# Nanobody edits against a putative S-adenosyl-L-methionine hydrolase from Molineuxvirinae

Target sequence: MFNTNAKFIVIASTFRFGASQAANIENHVEAHDTLTAHGFTHKDVLGFYKEDGAEVGNAELSLAIPCTTAAQIKSMARLFCGGYNQDCIAVWNRDSNTLWLADKEGHVFHTCGAMHMSKTLPDTQAWTYTGGFYFYAE

Starting nanobody, numbered sequentially along the chain: QVQLQESGGGLVQAGGSLRLSCAASGSVSSIDGMGWYRQAPGKQREFVAISIDEDIFYAGSVKGRFTISRDNAKNTVYLQMNSLEPEDTAVYYCNVNQDKEKYWGQGTQVTVSA

Backbone model:
């Protein structure tokens, strides 16, 4: 599914609430170029999140970025949270099969649970879709 | 409110160098990131470089030719532009990220002649 032996996969978006779709797409393309220029492999994924109490959730373009070190994760937190004003990044630790949320300093502040994979749409508040599969933590 | 003032733009021949500066003033507190964008005539504004804490990121088109640096004591960001090409011609804008707000300077013109 992810063509990598990296211990971590960062999952993050550049989309901002209230921004135009054109601006959000430009930010996504810009992040692609920046990641490539700095030697990070990356892959487009579809991210979904439903706010507490919301009737519907939102899907948005996101990036899955293999990382091998804590320093790389911290750099991704700075890029997406500091550069693209995201609240956090998601970090999949593939050794423990655990999904974390990390803040703009790269500090893990929440453990979302074990990562699961499904071919059918999960009934969860959040998921990532790529390669014909939904990935979600619980 | 953060105010930003760019300086250092001008006319230079291809292959030449320029150094841009941008000082932040006003309601400056803990700046998350300082960076540069540019806009050529008829094009959308595009990312050039950003300094966020200890990390630096460049657009692919400028990596290896441009160098961003910061003086945190002066709340000032610099862009050293080497090996300039005519396609680098643009208005260069300073950008500051603070408290999830983006602040923009008025821009400085860089023109690179063949």
């Amino acid at each position: 599914m992810f063509n990598t032996n990296a211990k971590f996969i960062v999952i993050a978006s550049t989309f901002r609430f209230g921004a135009s779709q054109a601006a959000n797409i430009e930010n996504h393309v810009e992040a692609h170029d920046t990641l490539t220029a700095h030697g990070f492999t990356h892959k487009d994924v579809l991210g979904f999140y439903k706010e507490d109490g919301a009737e519907v959730g939102n899907a948005e373009l996101s990036l899955a970025i293999p990382c091998t070190t804590a320093a790389q994760i911290k750099s991704m937190a700075r890029l997406f949270c500091g550069g693209y004003n995201q609240d956090c990044i998601a970090v999949w630790n593939r050794d423990s099969n655990t999904l974390w949320l990390a803040d703009k300093e790269g500090h893990v502040f929440h453990t979302c649970g074990a990562m699961h994979m499904s071919k059918t749409l999960p009934d969860t508040q959040a998921w990532t879709y790529t390669g014909g599969f939904y990935f979600y933590a619980e | 409110q953060v105010q930003l003032q760019e300086s250092g733009g001008g006319l230079v021949q291809a292959g030449g160098s320029l150094r841009l500066s941008c000082a932040a003033s006003g309601s400056v507190s803990s700046i998350d990131g300082m960076g540069w964008y540019r806009q050529a005539p008829g094009k959308q504004r595009e990312f050039v470089a950003i300094s966020i804490d200890e990390d630096i990121f460049y657009a692919g088109s400028v990596k290896g030719r441009f160098t961003i640096s910061r003086d945190n004591a002066k709340n000032t960001v610099y862009l050293q532009m080497n090996s300039l090409e005519p396609e680098d011609t643009a208005v260069y804008y300073c950008n500051v990220n603070q408290d999830k707000e983006k602040y923009w300077g008025q821009g400085t013109q860089v023109t690179v002649s063949a």

Every structure and binding outcome below was computed, and none was measured.

## V28->I + Y58->F

Nanobody V28, in CDR1, had no steady target contact, while Y58, in CDR2, hydrogen-bonded through its backbone to target H38. Predicted binding was stronger, and this mutant became the incumbent.

I28 remained away from the target, and F58 kept the backbone bond, which needs no tyrosine hydroxyl. Elsewhere, nanobody Y37 settled against target E30, and the backbone of nanobody K100 gained a hydrogen bond to target N85. A small shift in seating may explain the gain, but neither edit could be credited alone.

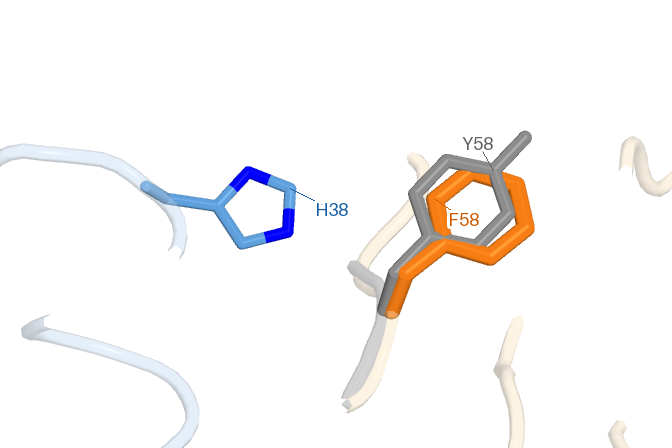
Y58->F is shown beside target H38, with the old side chain gray, the new one orange and target residues blue. Each close-up shows one of several predicted models, with close polar atoms joined by dashes; the discussion ignores those that don't recur across predictions.

## I52->T + D55->E

In CDR2, I52 rested against target R78 and G82. D55 lay against target S75 and R78, hydrogen-bonding to the serine and forming a salt bridge with the arginine. The modelled interaction became much weaker, and the incumbent stayed.

The mutant could not be placed reliably. Threonine offers less nonpolar surface and glutamate holds its charge farther out, so either might have spoiled the fit around target R78.

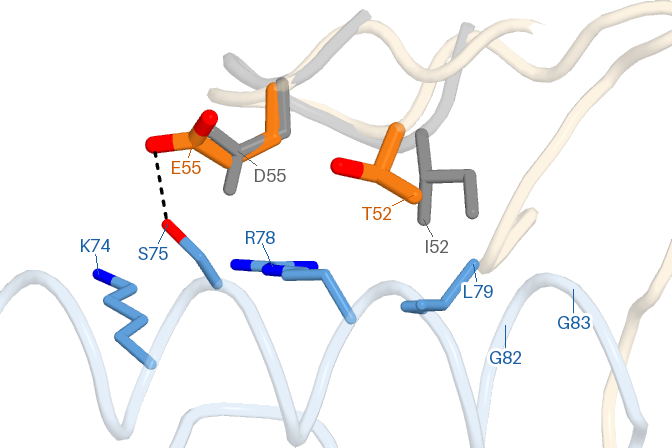
I52->T + D55->E is shown with nearby target residues, including S75, R78 and G82.

## I50->V + N97->G

I50, in CDR2, only grazed target G83, whereas N97, in CDR3, hydrogen-bonded to the backbone of target G82 and G83. The pair was predicted to weaken binding greatly and was dropped.

No dependable binding geometry emerged. Glycine has no side chain with which to make those bonds, a plausible cause, although the smaller valine may also have contributed.

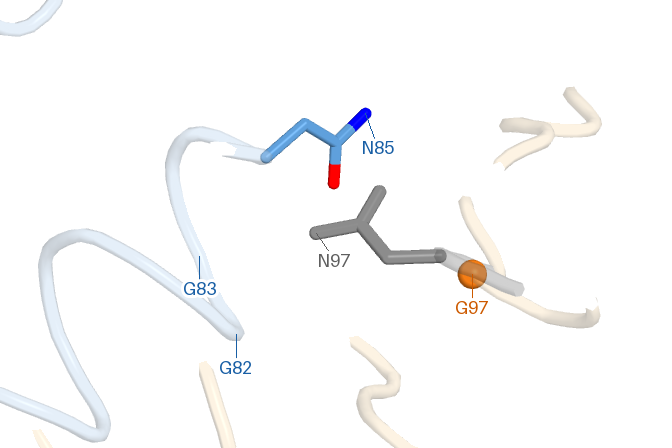
N97->G is overlaid on the incumbent's pose near target G82, G83 and N85.

## F57->M + N97->F

The CDR2 ring of F57 nestled against target T34, H38, S75 and L79, and N97 bonded to the target backbone at G82 and G83. These edits were expected to hurt considerably and were not kept.

The model left the nanobody's placement uncertain. Methionine lacks the flat face that probably suits this patch, and phenylalanine puts bulk where an amide had supplied hydrogen bonds. Their effects could not be separated.

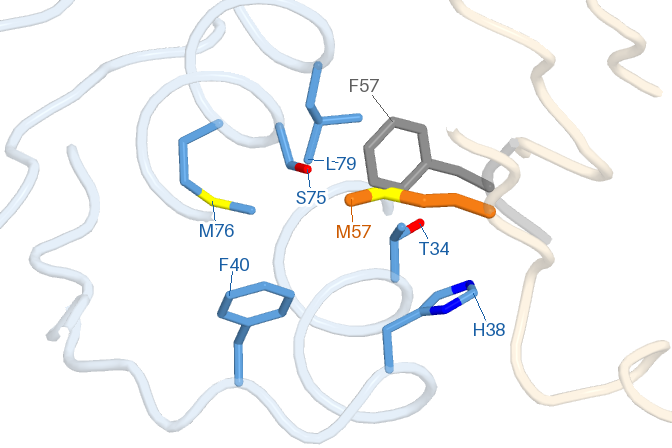
F57->M is shown among target residues including T34, H38, S75 and L79.

## I56->N

I56, in CDR2, made only glancing contact with target H38. Predicted binding was much weaker, leaving the incumbent in place.

No well-defined complex was obtained, and so small a contact does not explain the loss. A β-branched side chain here may help hold the strand that presents nanobody D55 and F57.

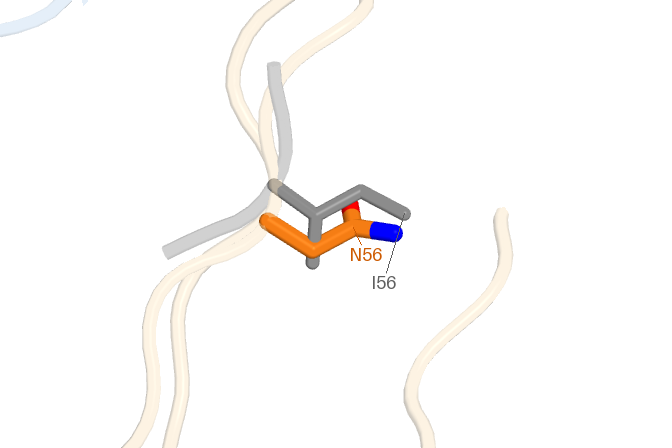
I56->N is shown with no target residue close enough to be drawn.

## I52->Q + F57->N

Nanobody I52 had covered target R78 and G82, and F57 the patch around target H38 and L79. The modelled interaction weakened sharply, and both edits were discarded.

The mutant had no trustworthy docked position. Two hydrophobic side chains had become polar amides, which are costly to bury without hydrogen-bond partners, and either could have been responsible.

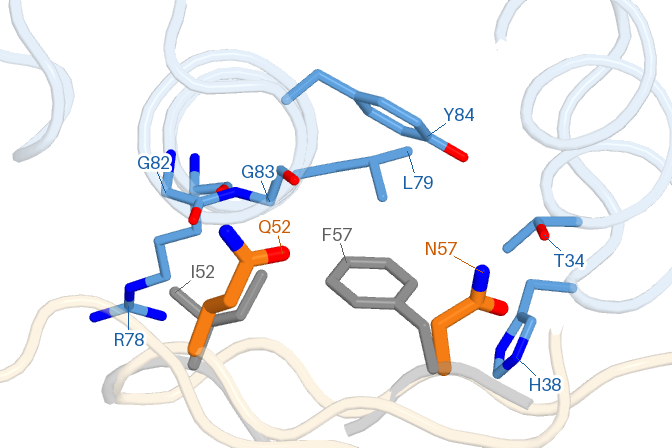
I52->Q + F57->N is overlaid on the incumbent's pose near target residues including H38, R78, L79 and G82.

## K100->S

K100, in CDR3, formed a salt bridge with target D87, hydrogen-bonded to the backbone of target Q86, and lay along target N85, to which its own backbone bonded. The edit was predicted to weaken binding substantially and was rejected.

Its contacts could not be assigned with confidence. Serine is short and uncharged, so it probably could neither span this target loop nor pair with the aspartate.

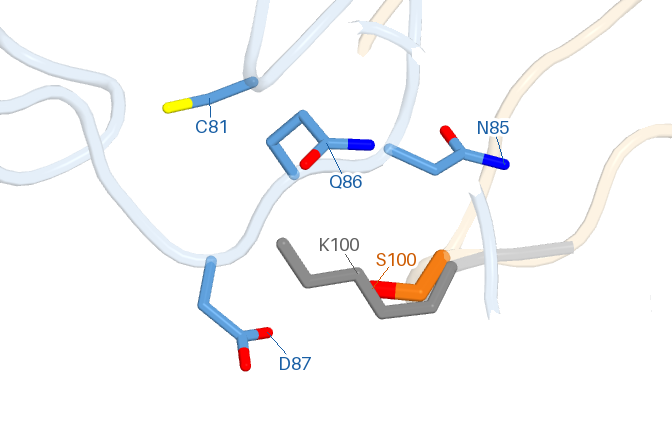
K100->S is overlaid on the incumbent's pose beside target N85, Q86 and D87.

## I52->V + D55->N

Nanobody I52 leaned on target R78 and G82, while D55 hydrogen-bonded to target S75 and paired with the charge of R78. Predicted binding was far weaker, so the incumbent was retained.

V52 kept the same neighbors. N55 still touched target R78 and hydrogen-bonded to it, but the salt bridge and the contacts with target S75 were gone. This pointed toward the lost carboxylate, although the valine's share was not isolated.

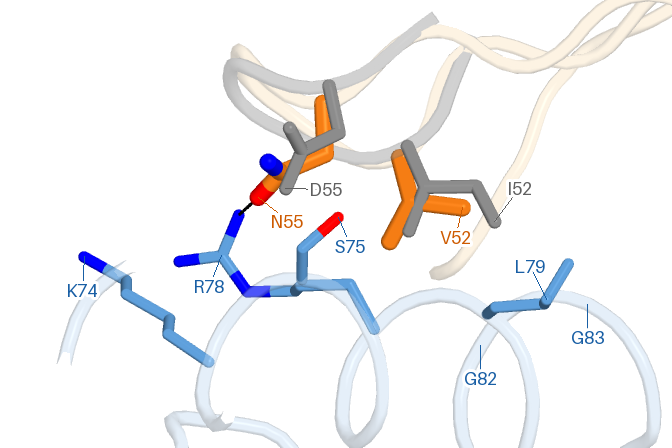
I52->V + D55->N is shown with target residues including S75, R78 and G82.

## I56->T + K102->R

Nanobody I56 brushed target H38, and K102, in CDR3, hydrogen-bonded to the backbone of target G83. Together the edits were predicted to strengthen binding, and the mutant became the incumbent.

T56, β-branched like isoleucine, stayed at the margin of target H38. R102 gave up the backbone bond and lay against target R16. The like charges make this an unobvious gain, but arginines can stack their flat guanidinium groups, which may have offset the repulsion.

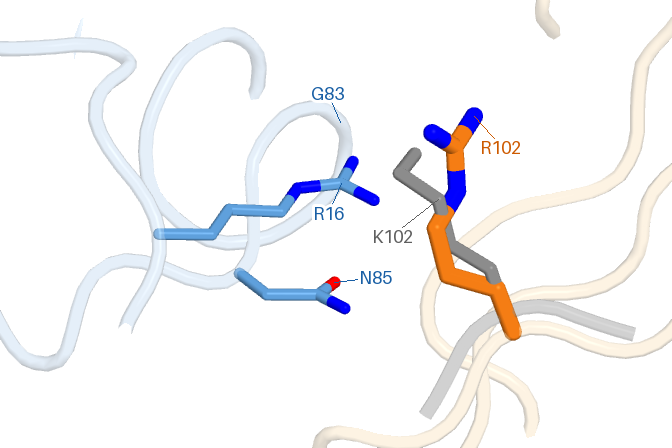
K102->R is shown near target R16, G83 and N85.

## D32->L + R102->V

D32, in CDR1, formed a salt bridge with target K104, and nanobody R102 rested on target R16. The modelled interaction became far weaker, and neither edit was carried forward.

The prediction did not settle on a credible arrangement. Leucine cannot pair with a lysine's charge, and valine is probably too short to reach target R16. Either loss might have mattered.

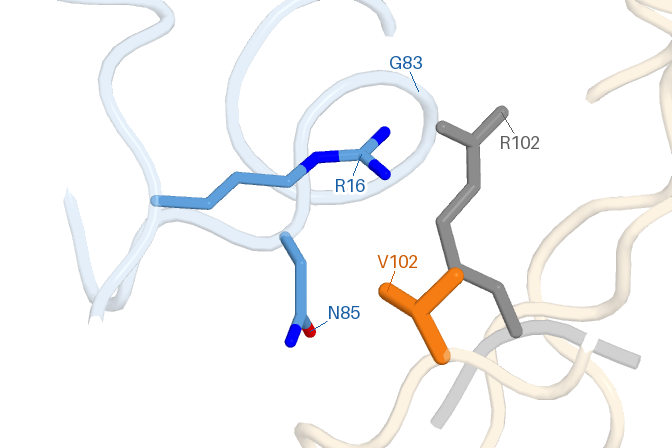
R102->V is shown near target R16, G83 and N85.

## R102->K

This edit restored the original lysine where nanobody R102 had lain against target R16, leaving T56 in place. It was expected to hurt markedly, and the incumbent kept its arginine.

K102 only skimmed target G83 and N85 and did not recover its earlier hydrogen bond. With T56 present, arginine evidently offered more than positive charge, perhaps its stacking surface. This suggested that R102, rather than T56, had driven their joint gain.

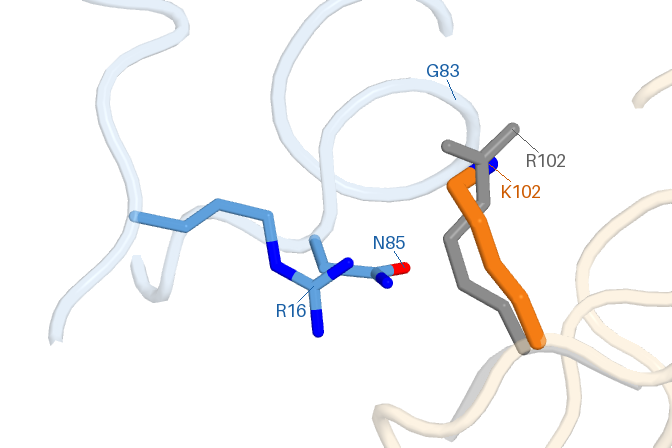
R102->K is shown near target R16, G83 and N85.

## K100->R

In the incumbent, K100 ran along target N85, bonded to it through its own backbone, and formed a salt bridge with target D87. Predicted binding was weaker, and the lysine was kept.

R100 preserved the salt bridge but lost the contacts with target N85. Charge alone therefore seemed insufficient, and the slimmer lysine probably fitted the loop more closely.

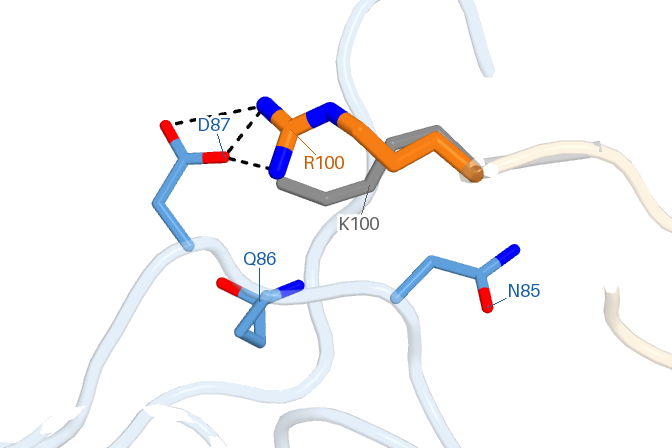
K100->R is shown beside target N85, Q86 and D87.

## F58->L + K100->V

Nanobody F58 made a backbone hydrogen bond to target H38, and K100 engaged target N85 and D87. The pair was predicted to weaken binding severely and was set aside.

No reliable bound orientation was found. Leucine could in principle keep the backbone bond, whereas valine, like serine, lacks lysine's reach and charge. Position 100 was thus the likelier cause, though a cost from losing the ring at 58 was not excluded.

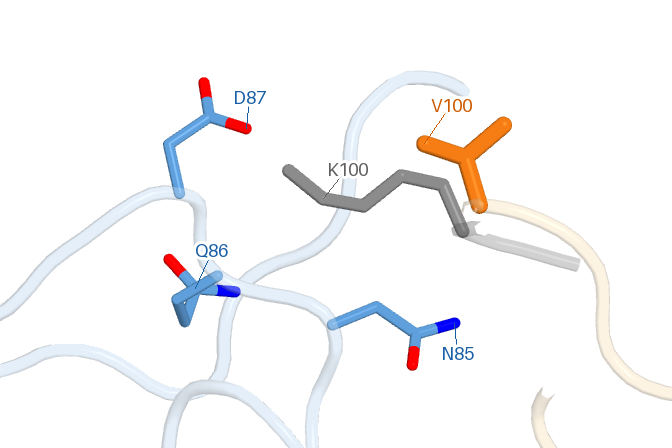
K100->V is overlaid on the incumbent's pose beside target N85, Q86 and D87.

## D53->G

D53, in CDR2, lay against target R78 and formed a salt bridge with it. The modelled interaction became stronger, and this mutant took over as the incumbent.

G53 hardly contacted target R78, and nanobody E54 also lost its salt bridge to that residue, while D55 kept its own. The lost contacts do not account for the gain. Glycine may have relaxed the CDR2 turn or relieved crowding among neighboring acidic side chains.

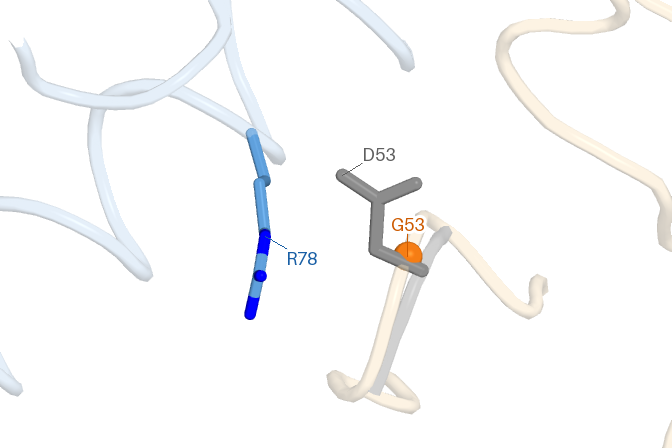
D53->G is shown beside target R78.

## N97->S

The amide of nanobody N97 hydrogen-bonded to the backbone of target G82 and G83. Predicted binding was much weaker, and the incumbent stood.

S97 made only marginal contact with target G82, and the bonds were lost. Asparagine probably supplies both the length and the polar geometry needed here, consistent with the earlier mutants carrying glycine or phenylalanine.

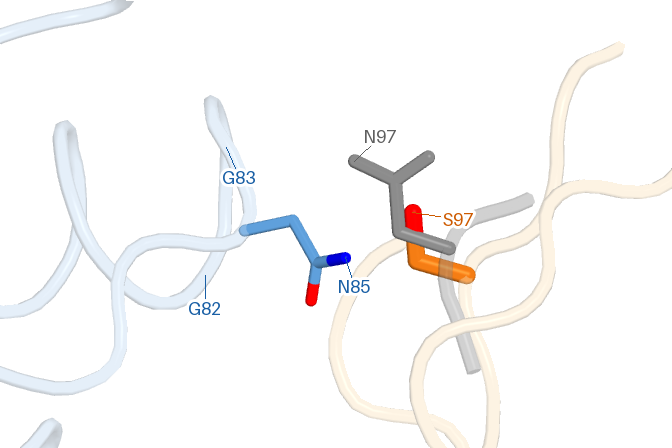
N97->S is shown near target G82, G83 and N85.

## The final design

The best design carried V28->I + D53->G + I56->T + Y58->F + K102->R. Its predicted binding was far stronger than that of the starting nanobody, and its interface was modelled with confidence.

Final sequence: QVQLQESGGGLVQAGGSLRLSCAASGSISSIDGMGWYRQAPGKQREFVAISIGEDTFFAGSVKGRFTISRDNAKNTVYLQMNSLEPEDTAVYYCNVNQDKERYWGQGTQVTVSA

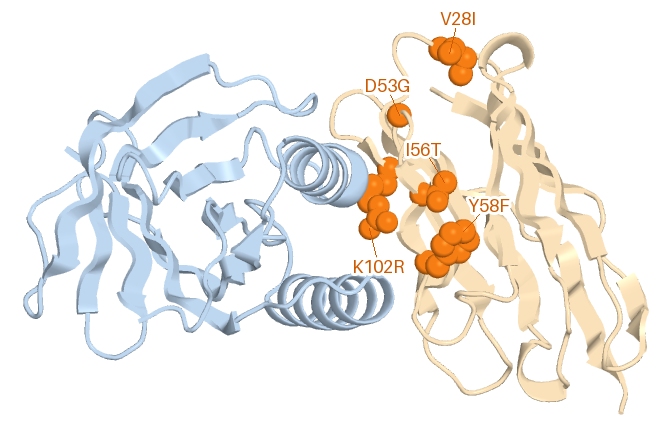
The final complex is shown with the target pale blue, the nanobody pale orange and the side chains that differ from the start as orange spheres.

## What the predictions favor

Single edits gave the clearest guidance. The predictions favored asparagine at nanobody position 97, bonding to the backbone of target G82 and G83, and lysine at 100, spanning target N85 to D87. They preferred arginine to lysine at 102, although R102 showed no steady contact in the final model. Glycine was preferred to aspartate at 53, so extra salt bridges to target R78 were not necessarily useful.

Against the target's helices, the predictions favored hydrophobic I52 by target R78 and G82, a short acidic D55 at target S75 and R78, and aromatic F57 against target T34, H38, S75 and L79. These preferences, like that for nanobody D32 opposite target K104, rested only on paired edits. Nanobody Y37 and F47 on target E30, K63 on target A37 and H38, and backbone bonds from F58 and G60 to target H38 and D33, respectively, completed the interface.

The predictions argued against shortening the side chains at nanobody 97 or 100, putting polar residues at 52 or 57, neutralizing 55, or placing asparagine at 56. Even swaps between lysine and arginine were not neutral.